The starting design is a 63-residue minibinder with three helices, which lays its second helix and the following loop against FAD synthase from flowering plants (Mesangiospermae).

Target sequence: MEIDKAIRESDDRRLKTKYNNAINVIQRTLALYSIEEVAFSFNGGKDSTVLLHLLRAGYFLHKGEQSCSNGSLTFPIRTIYFESNSAFPEINSFTYDTASKYVLQLDIIRSDFKSGLEALLNAKPIRAIFLGVRIGDPTAVGQEQFSPSSPGWPPFMRVNPILDWSYRLLINNKLFGFIGF

Starting sequence: SIFEKIYKQMMELAKKNPENAMDIEANFIEQFYMGGPDPDDDKALEEVGKKFIEKYKKMMEEQ

This is the structural model for those sequences.
């Protein structure tokens, strides 16, 4: 993965630290949960797009640590996408293009968001979901890198690899290119 | 409902700011659809929803 090489060669110590911390969170998640138990929340925004590329690096490193020879290079990232009739059409186009480009396995929710997520988690063995939540987000108060879903939700672990990333880090990082900016 | 009120406010902000509309909606989904505030807790929703709307209003004013 060229993003990992670009970060290692960067002189930006803060970027290197933030990158390594995010990768560690992802690798810990993949060590604690089987691949079928892990999902990624993708919604077409900058935060989730940056997280997508971090996940691609983390999944690649995880495959390299497996001594499995089953052709796991086709190791698609299970991805949750809320598709709404009231959503901006650009989000739909970007999501499907991104899923094709990066081999995402889309689980699409078109129903009511709470009942739709409940139905998905009852049908699939998902126990942990990667989110692009950051400290500046109103709902991030009291959250950690690993934070259980709230009582009114089906149980799953919210995993926040970029929780401590600033907005400035997200938009000024030329190492990620134009990954949804 | 409180959720519907907050959702409508979010959509109004997004329509007024087309270059950030995708991020506004995306962040709303990430924060309110993925195990965050209890959708049946009107007080928690109102508190967090107001902060969400204020954050993006302030962000728009600083551009």
């Amino acid at each position: 993965m060229e993003i990992d090489k670009a970060i290692r060669e960067s002189d930006d110590r803060r970027l290197k630290t933030k990158y390594n911390n995010a990768i560690n969170v992802i690798q810990r998640t993949l060590a604690l949960y089987s691949i079928e138990e892990v999902a990624f929340s993708f919604n077409g925004g900058k935060d989730s797009t940056v997280l997508l590329h971090l996940l691609r690096a983390g999944y690649f490193l995880h495959k390299g640590e497996q001594s499995c020879s089953n052709g796991s290079l086709t190791f698609p990232i299970r991805t949750i996408y809320f598709e709404s009739n009231s959503a901006f059409p650009e989000i739909n186009s970007f999501t499907y293009d991104t899923a094709s480009k990066y081999v995402l396995q889309l689980d699409i929710i078109r129903s009511d968001f709470k009942s739709g997520l409940e139905a998905l988690l009852n049908a699939k063995p998902i126990r942990a979901i990667f989110l692009g939540v950051r400290i500046g987000d109103p709902t991030a108060v009291g959250q950690e890198q690993f934070s259980p879903s709230s009582p009114g939700w089906p149980p799953f672990m919210r995993v926040n690899p970029i929780l401590d990333w600033s907005y400035r880090l997200l938009i000024n990082n030329k190492l990620f290119g134009f990954i949804g900016f | 409902s409180i959720f519907e009120k907050i959702y409508k406010q979010m959509m109004e902000l997004a329509k007024k700011n087309p270059e950030n509309a995708m991020d506004i909606e995306a962040n709303f989904i990430e924060q309110f659809y993925m195990g965050g505030p209890d959708p049946d807790d009107d007080k928690a929703l109102e508190e967090v929803g107001k902060k969400f709307i204020e954050k993006y209003k302030k962000m728009m004013e600083e551009q």

On that helix, Met22 rests against the target's Ile91 and Phe94, Asp23 pairs with target Lys46, and Glu30 hydrogen-bonds to target Ser41 and Asn43. The loop reaches the target's Phe82, Ser150 and Trp153, while the outer helices cover its Phe88 and Pro138. All structures and effects described here are a model's predictions, plausible but untested by experiment.

The first design has leucine in place of Phe3, which contacts target Phe113, and asparagine in place of Asp38, which grazes target Gly152 and Trp153. The modelled interface improves, and this becomes the working design. Leu3 has no stable partner, whereas Asn38 hydrogen-bonds to the backbone of target Pro151. An amide can donate a bond that aspartate cannot, but the gain cannot be assigned to either mutation.

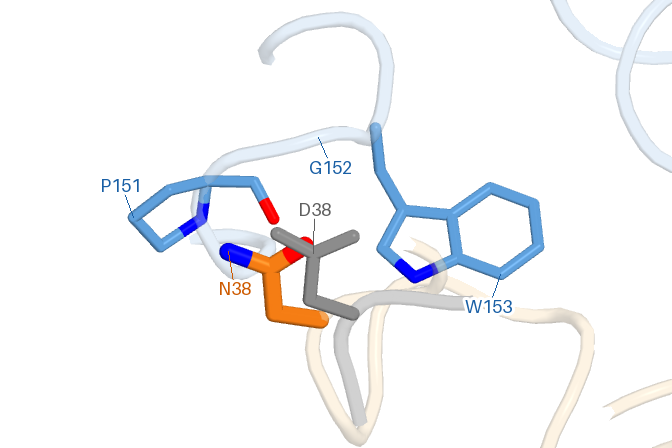
Asparagine (orange, new) in place of Asp38 (gray, old), with target Pro151, Gly152 and Trp153 (blue). Dashes in these pictures mark polar contacts in a single prediction; some don't hold up in repeat predictions, and the text doesn't count them.

Next come tyrosine in place of Met22, which lies against target Glu90, Ile91 and Phe94, and threonine in place of Phe32, which touches target Thr139. The predicted effect is strongly negative. Tyr22 bonds to the backbone of target Gly44 but leaves Glu90 and Phe94, and Thr32 only brushes target Trp153. Lost packing at either site could be responsible.

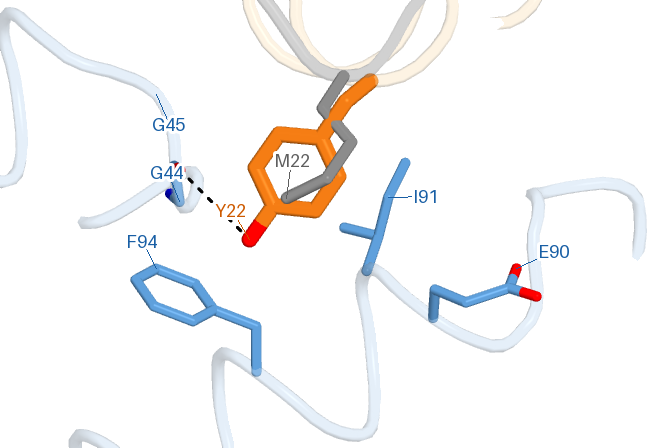
Tyrosine in place of Met22, with target Gly44, Glu90, Ile91 and Phe94.

Glycine in place of Tyr33 removes a ring that meets target Phe113 and Trp153. The mutation is predicted to be tolerated, but is not retained. Glycine makes little contact, while the binder's Phe28 now reaches target Phe113, perhaps compensating.

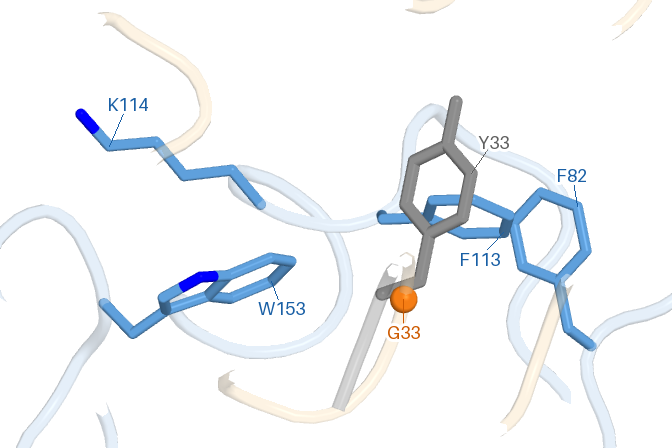
Glycine in place of Tyr33, with target Phe82, Phe113 and Trp153.

Another design puts lysine in place of Glu30, which bonds to target Ser41 and the Gly132 backbone, and arginine in place of Lys55, which engages target Gly136 and Asp137. It is far less likely to bind, by the model. The binder cannot be placed reliably, so its new contacts are unknown. Reversing the charge of a hydrogen-bond acceptor is the more drastic change and the likelier cause, though it is not tested alone.

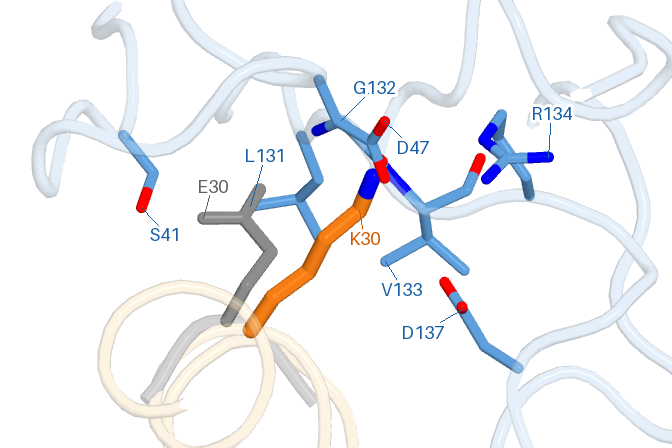
Lysine in place of Glu30, overlaid on the earlier pose, with target Ser41, Gly132 and Arg134.

In the loop, glutamate in place of Gly36 alters a residue whose backbone bonds to target Ser150, and alanine in place of Pro39 removes a ring touching target Lys114, Gly152 and Trp153. The modelled interface deteriorates. Both new residues merely skim the target, and the binder shifts, bringing its first helix against target Pro138 and Thr139. Glycine's backbone freedom or proline's rigidity may help shape this loop.

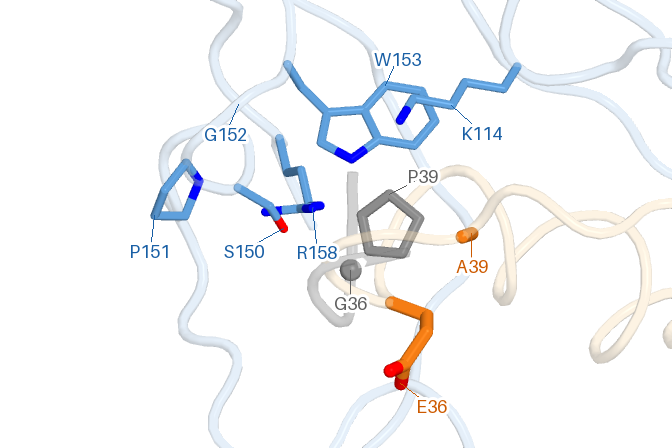
Glutamate in place of Gly36 and alanine in place of Pro39, with target Lys114, Ser150 and Trp153.

Asparagine in place of Glu30, the partner of target Ser41 and Gly132, is then paired with leucine in place of Phe32, the neighbour of target Thr139. Together they are predicted to impair binding severely. No dependable pose emerges; the shorter asparagine may fail to reach glutamate's partners, but leucine could also contribute.

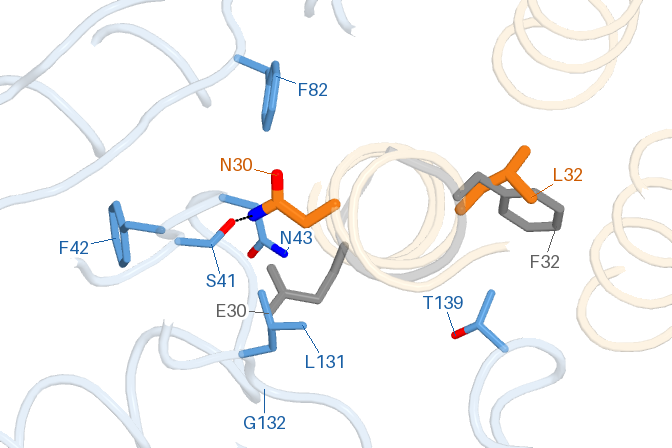
Asparagine in place of Glu30 and leucine in place of Phe32, with target Ser41, Gly132 and Thr139.

Arginine in place of Pro39 changes only the residue beside target Lys114, Gly152 and Trp153. The predicted effect is negative. Arginine keeps those contacts and adds a salt bridge to target Glu118, but the binder's Asn38 loses its bond to target Pro151. The new charge pair apparently does not make up for proline's constraint on the loop.

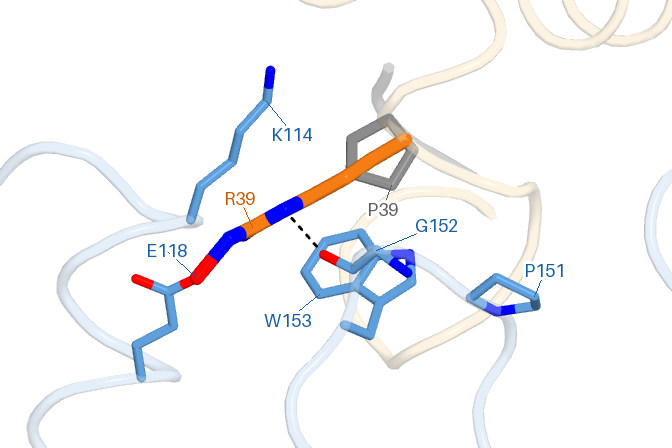
Arginine in place of Pro39, with target Lys114, Glu118, Gly152 and Trp153.

Leucine in place of Phe32 now appears alone, removing the ring next to target Thr139. It is predicted to be damaging. Leucine loses that contact and scarcely reaches target Trp153, which suggests that hydrophobicity is insufficient without phenylalanine's shape.

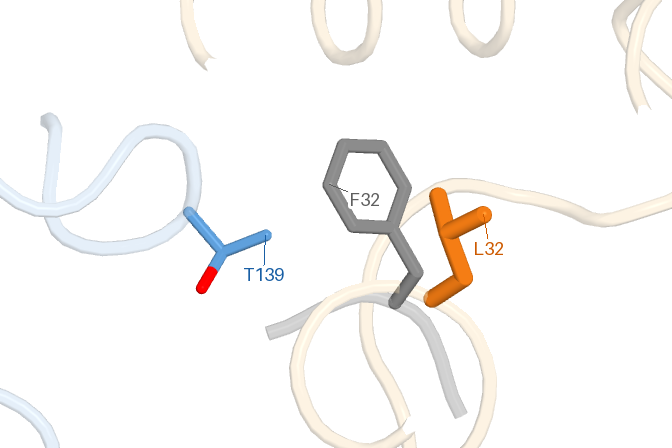
Leucine in place of Phe32, with target Thr139.

The following design carries tryptophan in place of Phe32 and serine in place of Pro37, replacing two residues that rest on target Thr139. The modelled interface deteriorates sharply. Neither newcomer keeps that packing, although the Ser37 backbone still bonds to target Trp153. The larger ring may fit poorly, but its effect cannot be separated from serine's.

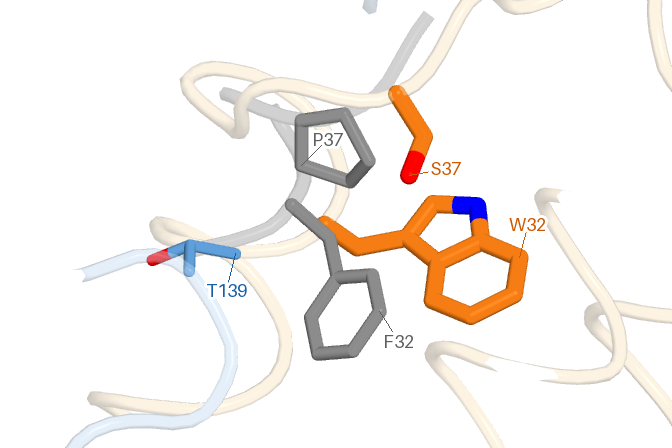
Tryptophan in place of Phe32 and serine in place of Pro37, with target Thr139.

Methionine in place of Ala14, beside target Phe88, accompanies isoleucine in place of Glu25, which touches target Ala87 and Ile91 and bonds to the Phe88 backbone. Predicted binding is about the same, and neither is kept. Met14 still meets target Phe88 while Ile25 makes only faint contact, so glutamate's bond seems dispensable, at least in this pairing.

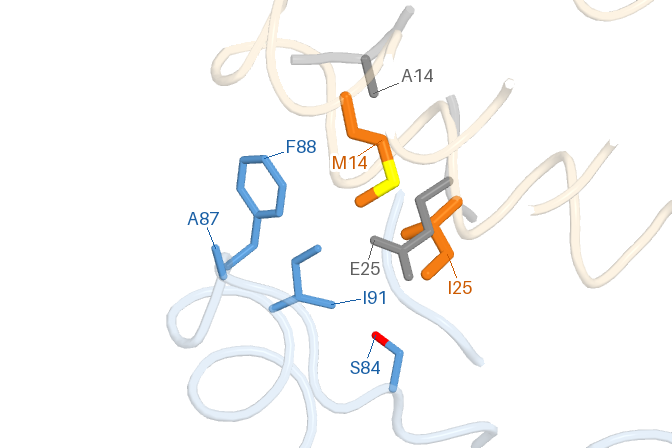
Methionine in place of Ala14 and isoleucine in place of Glu25, with target Ala87, Phe88 and Ile91.

Aspartate in place of Gly35 adds a side chain where the binder bonds backbone to backbone with target Ser150. By the model, this design is less likely to bind. Aspartate gains a salt bridge to target Arg158 and hydrogen bonds to target Thr139 and Gln143, but gives up Ser150. The close backbone approach that glycine permits may be worth more than these additions.

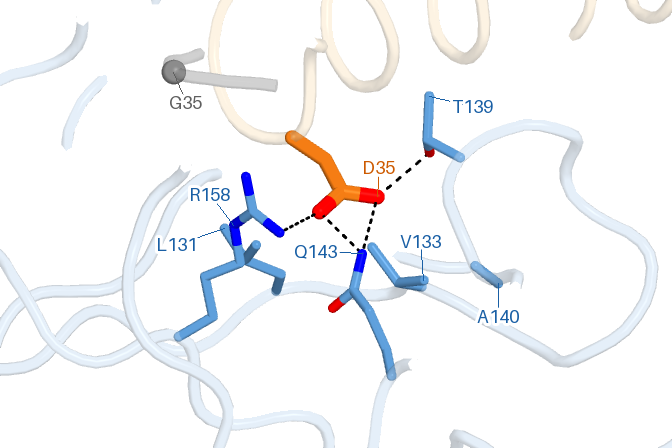
Aspartate in place of Gly35, with the old binder overlaid on the new pose near target Thr139, Gln143 and Arg158.

On the second helix, glycine in place of Ala26, which contacts target Asn43, comes with threonine in place of Gln31, which hydrogen-bonds to target Asp137 and Thr139. The pair is predicted to impair binding. Gly26 bonds to target Asn43 through its backbone, and Thr31 touches target Thr139 without either of glutamine's bonds. Those losses may matter, as may the weaker helix preference of both new residues.

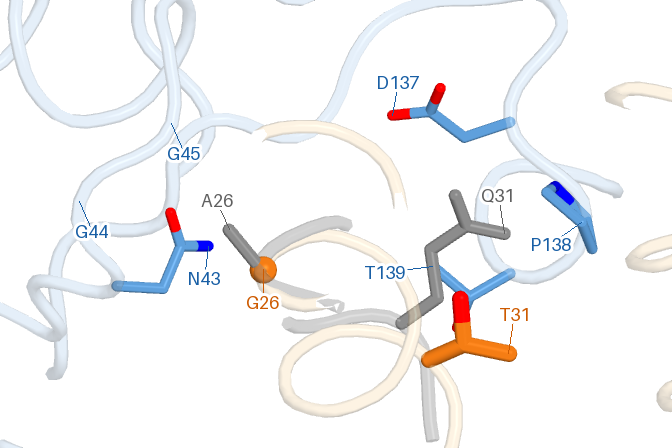
Glycine in place of Ala26 and threonine in place of Gln31, with target Asn43, Asp137 and Thr139.

Valine in place of Pro37 changes a loop residue that touches target Thr139 and bonds through its backbone to target Trp153. The mutation is predicted to be advantageous and joins the working design. Valine keeps the backbone bond, while the binder's Gln31 gains contacts with target Pro138 and the Thr139 backbone, and its Asn38 bonds to target Ser150. Removing the proline ring may let these neighbours settle better.

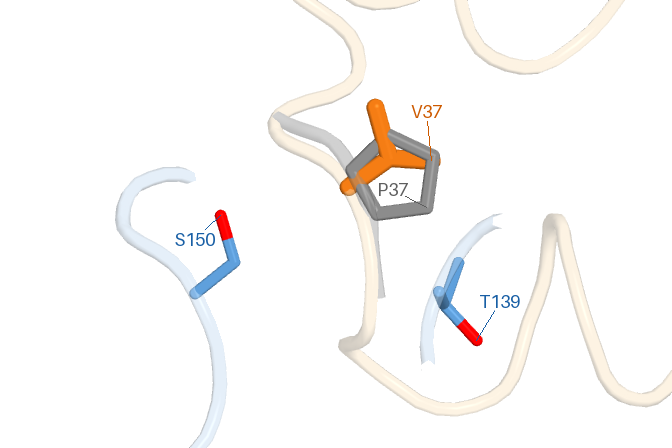
Valine in place of Pro37, with target Thr139 and Ser150.

Glutamine in place of Glu30 neutralizes the side chain now bonded to target Ser41, Asn43 and Gly132. The predicted effect is neutral, and glutamate stays. Of those bonds, glutamine retains only the one to the Gly132 backbone. Length and hydrogen bonding may therefore count for more than negative charge, consistent with the lysine and asparagine designs.

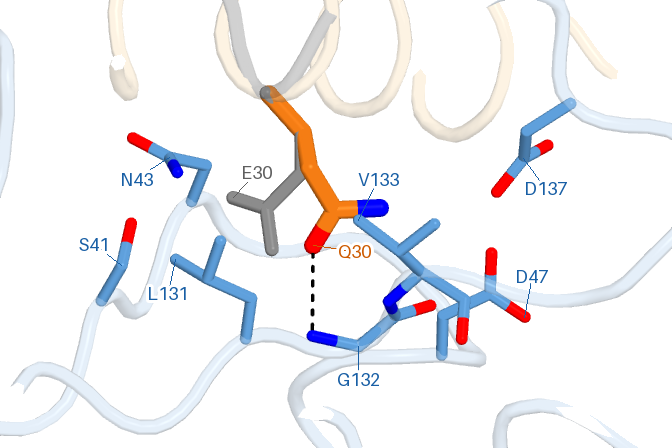
Glutamine in place of Glu30, with target Ser41, Asn43, Gly132 and Val133.

Aspartate in place of Asn38 restores the original residue at a position contacting target Ser150 and Pro151. The modelled interface is about as good, and the working design keeps asparagine. Aspartate still lies against target Pro151, suggesting that the amide is unnecessary with Val37 in the binder.

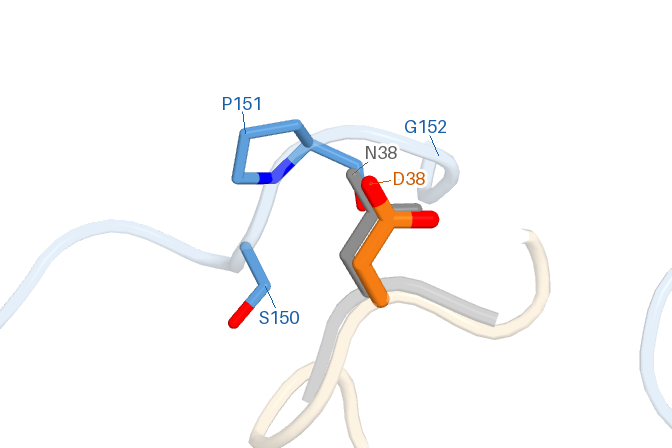
Aspartate in place of Asn38, with target Ser150, Pro151 and Gly152.

Tyrosine in place of Gln31, which spans target Asp137 to Thr139, is combined with methionine in place of Phe32, which now only grazes target Trp153. This design is much less likely to bind, by the model. Tyr31 touches target Thr139 without hydrogen bonding, Met32 finds no lasting contact, and the binder's Gly35 loses its bond to target Ser150. The lost bonds could explain this, or phenylalanine may support the binder's own shape.

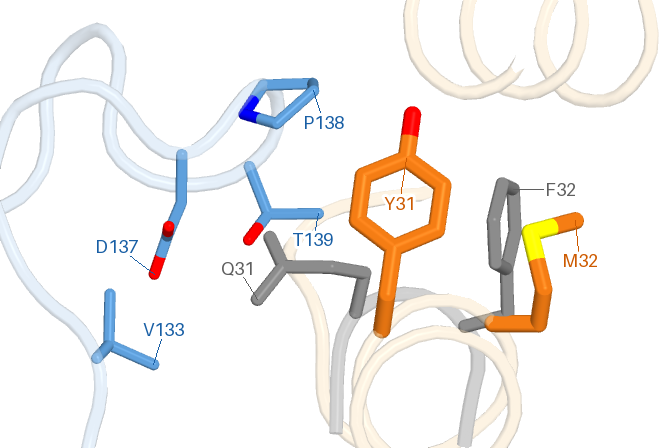
Tyrosine in place of Gln31 and methionine in place of Phe32, with target Asp137, Pro138 and Thr139.

The best design overall has leucine in place of Phe3, valine in place of Pro37 and asparagine in place of Asp38. It is predicted to bind better than the starting design, and its interface is modelled with confidence.

Final sequence: SILEKIYKQMMELAKKNPENAMDIEANFIEQFYMGGVNPDDDKALEEVGKKFIEKYKKMMEEQ

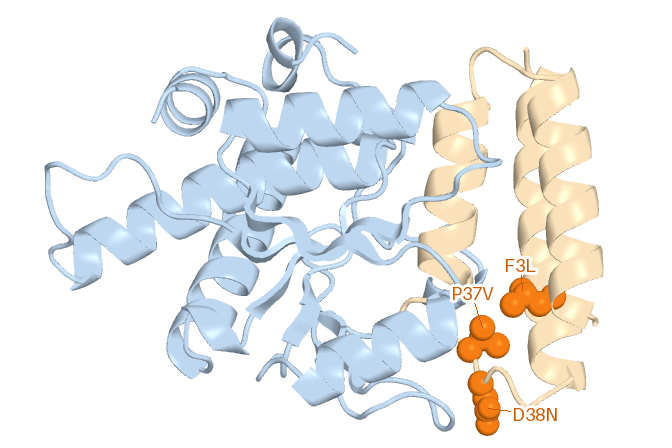
The final complex, with the target pale blue, the binder pale orange and the mutated side chains as orange spheres.

Against this target, the predictions favor a polar centre on the binder's second helix: glutamate or glutamine at position 30 to reach target Gly132, and glutamine at 31 to bond with target Thr139. Phenylalanine is preferred at 32, although its sparse contacts do not explain why. Around these, the modelled interface rests on hydrophobic Met22, Ile29 and Met34 and on salt bridges from Asp23 and Lys55, none of them tested individually. In the binder's loop, the predictions favor glycine at 35, valine at 37 and proline at 39, with more latitude at 33 and 38. They argue against replacing Phe32, probably against lysine or a shortened side chain at 30, and against trading the loop's backbone hydrogen bonds for new salt bridges.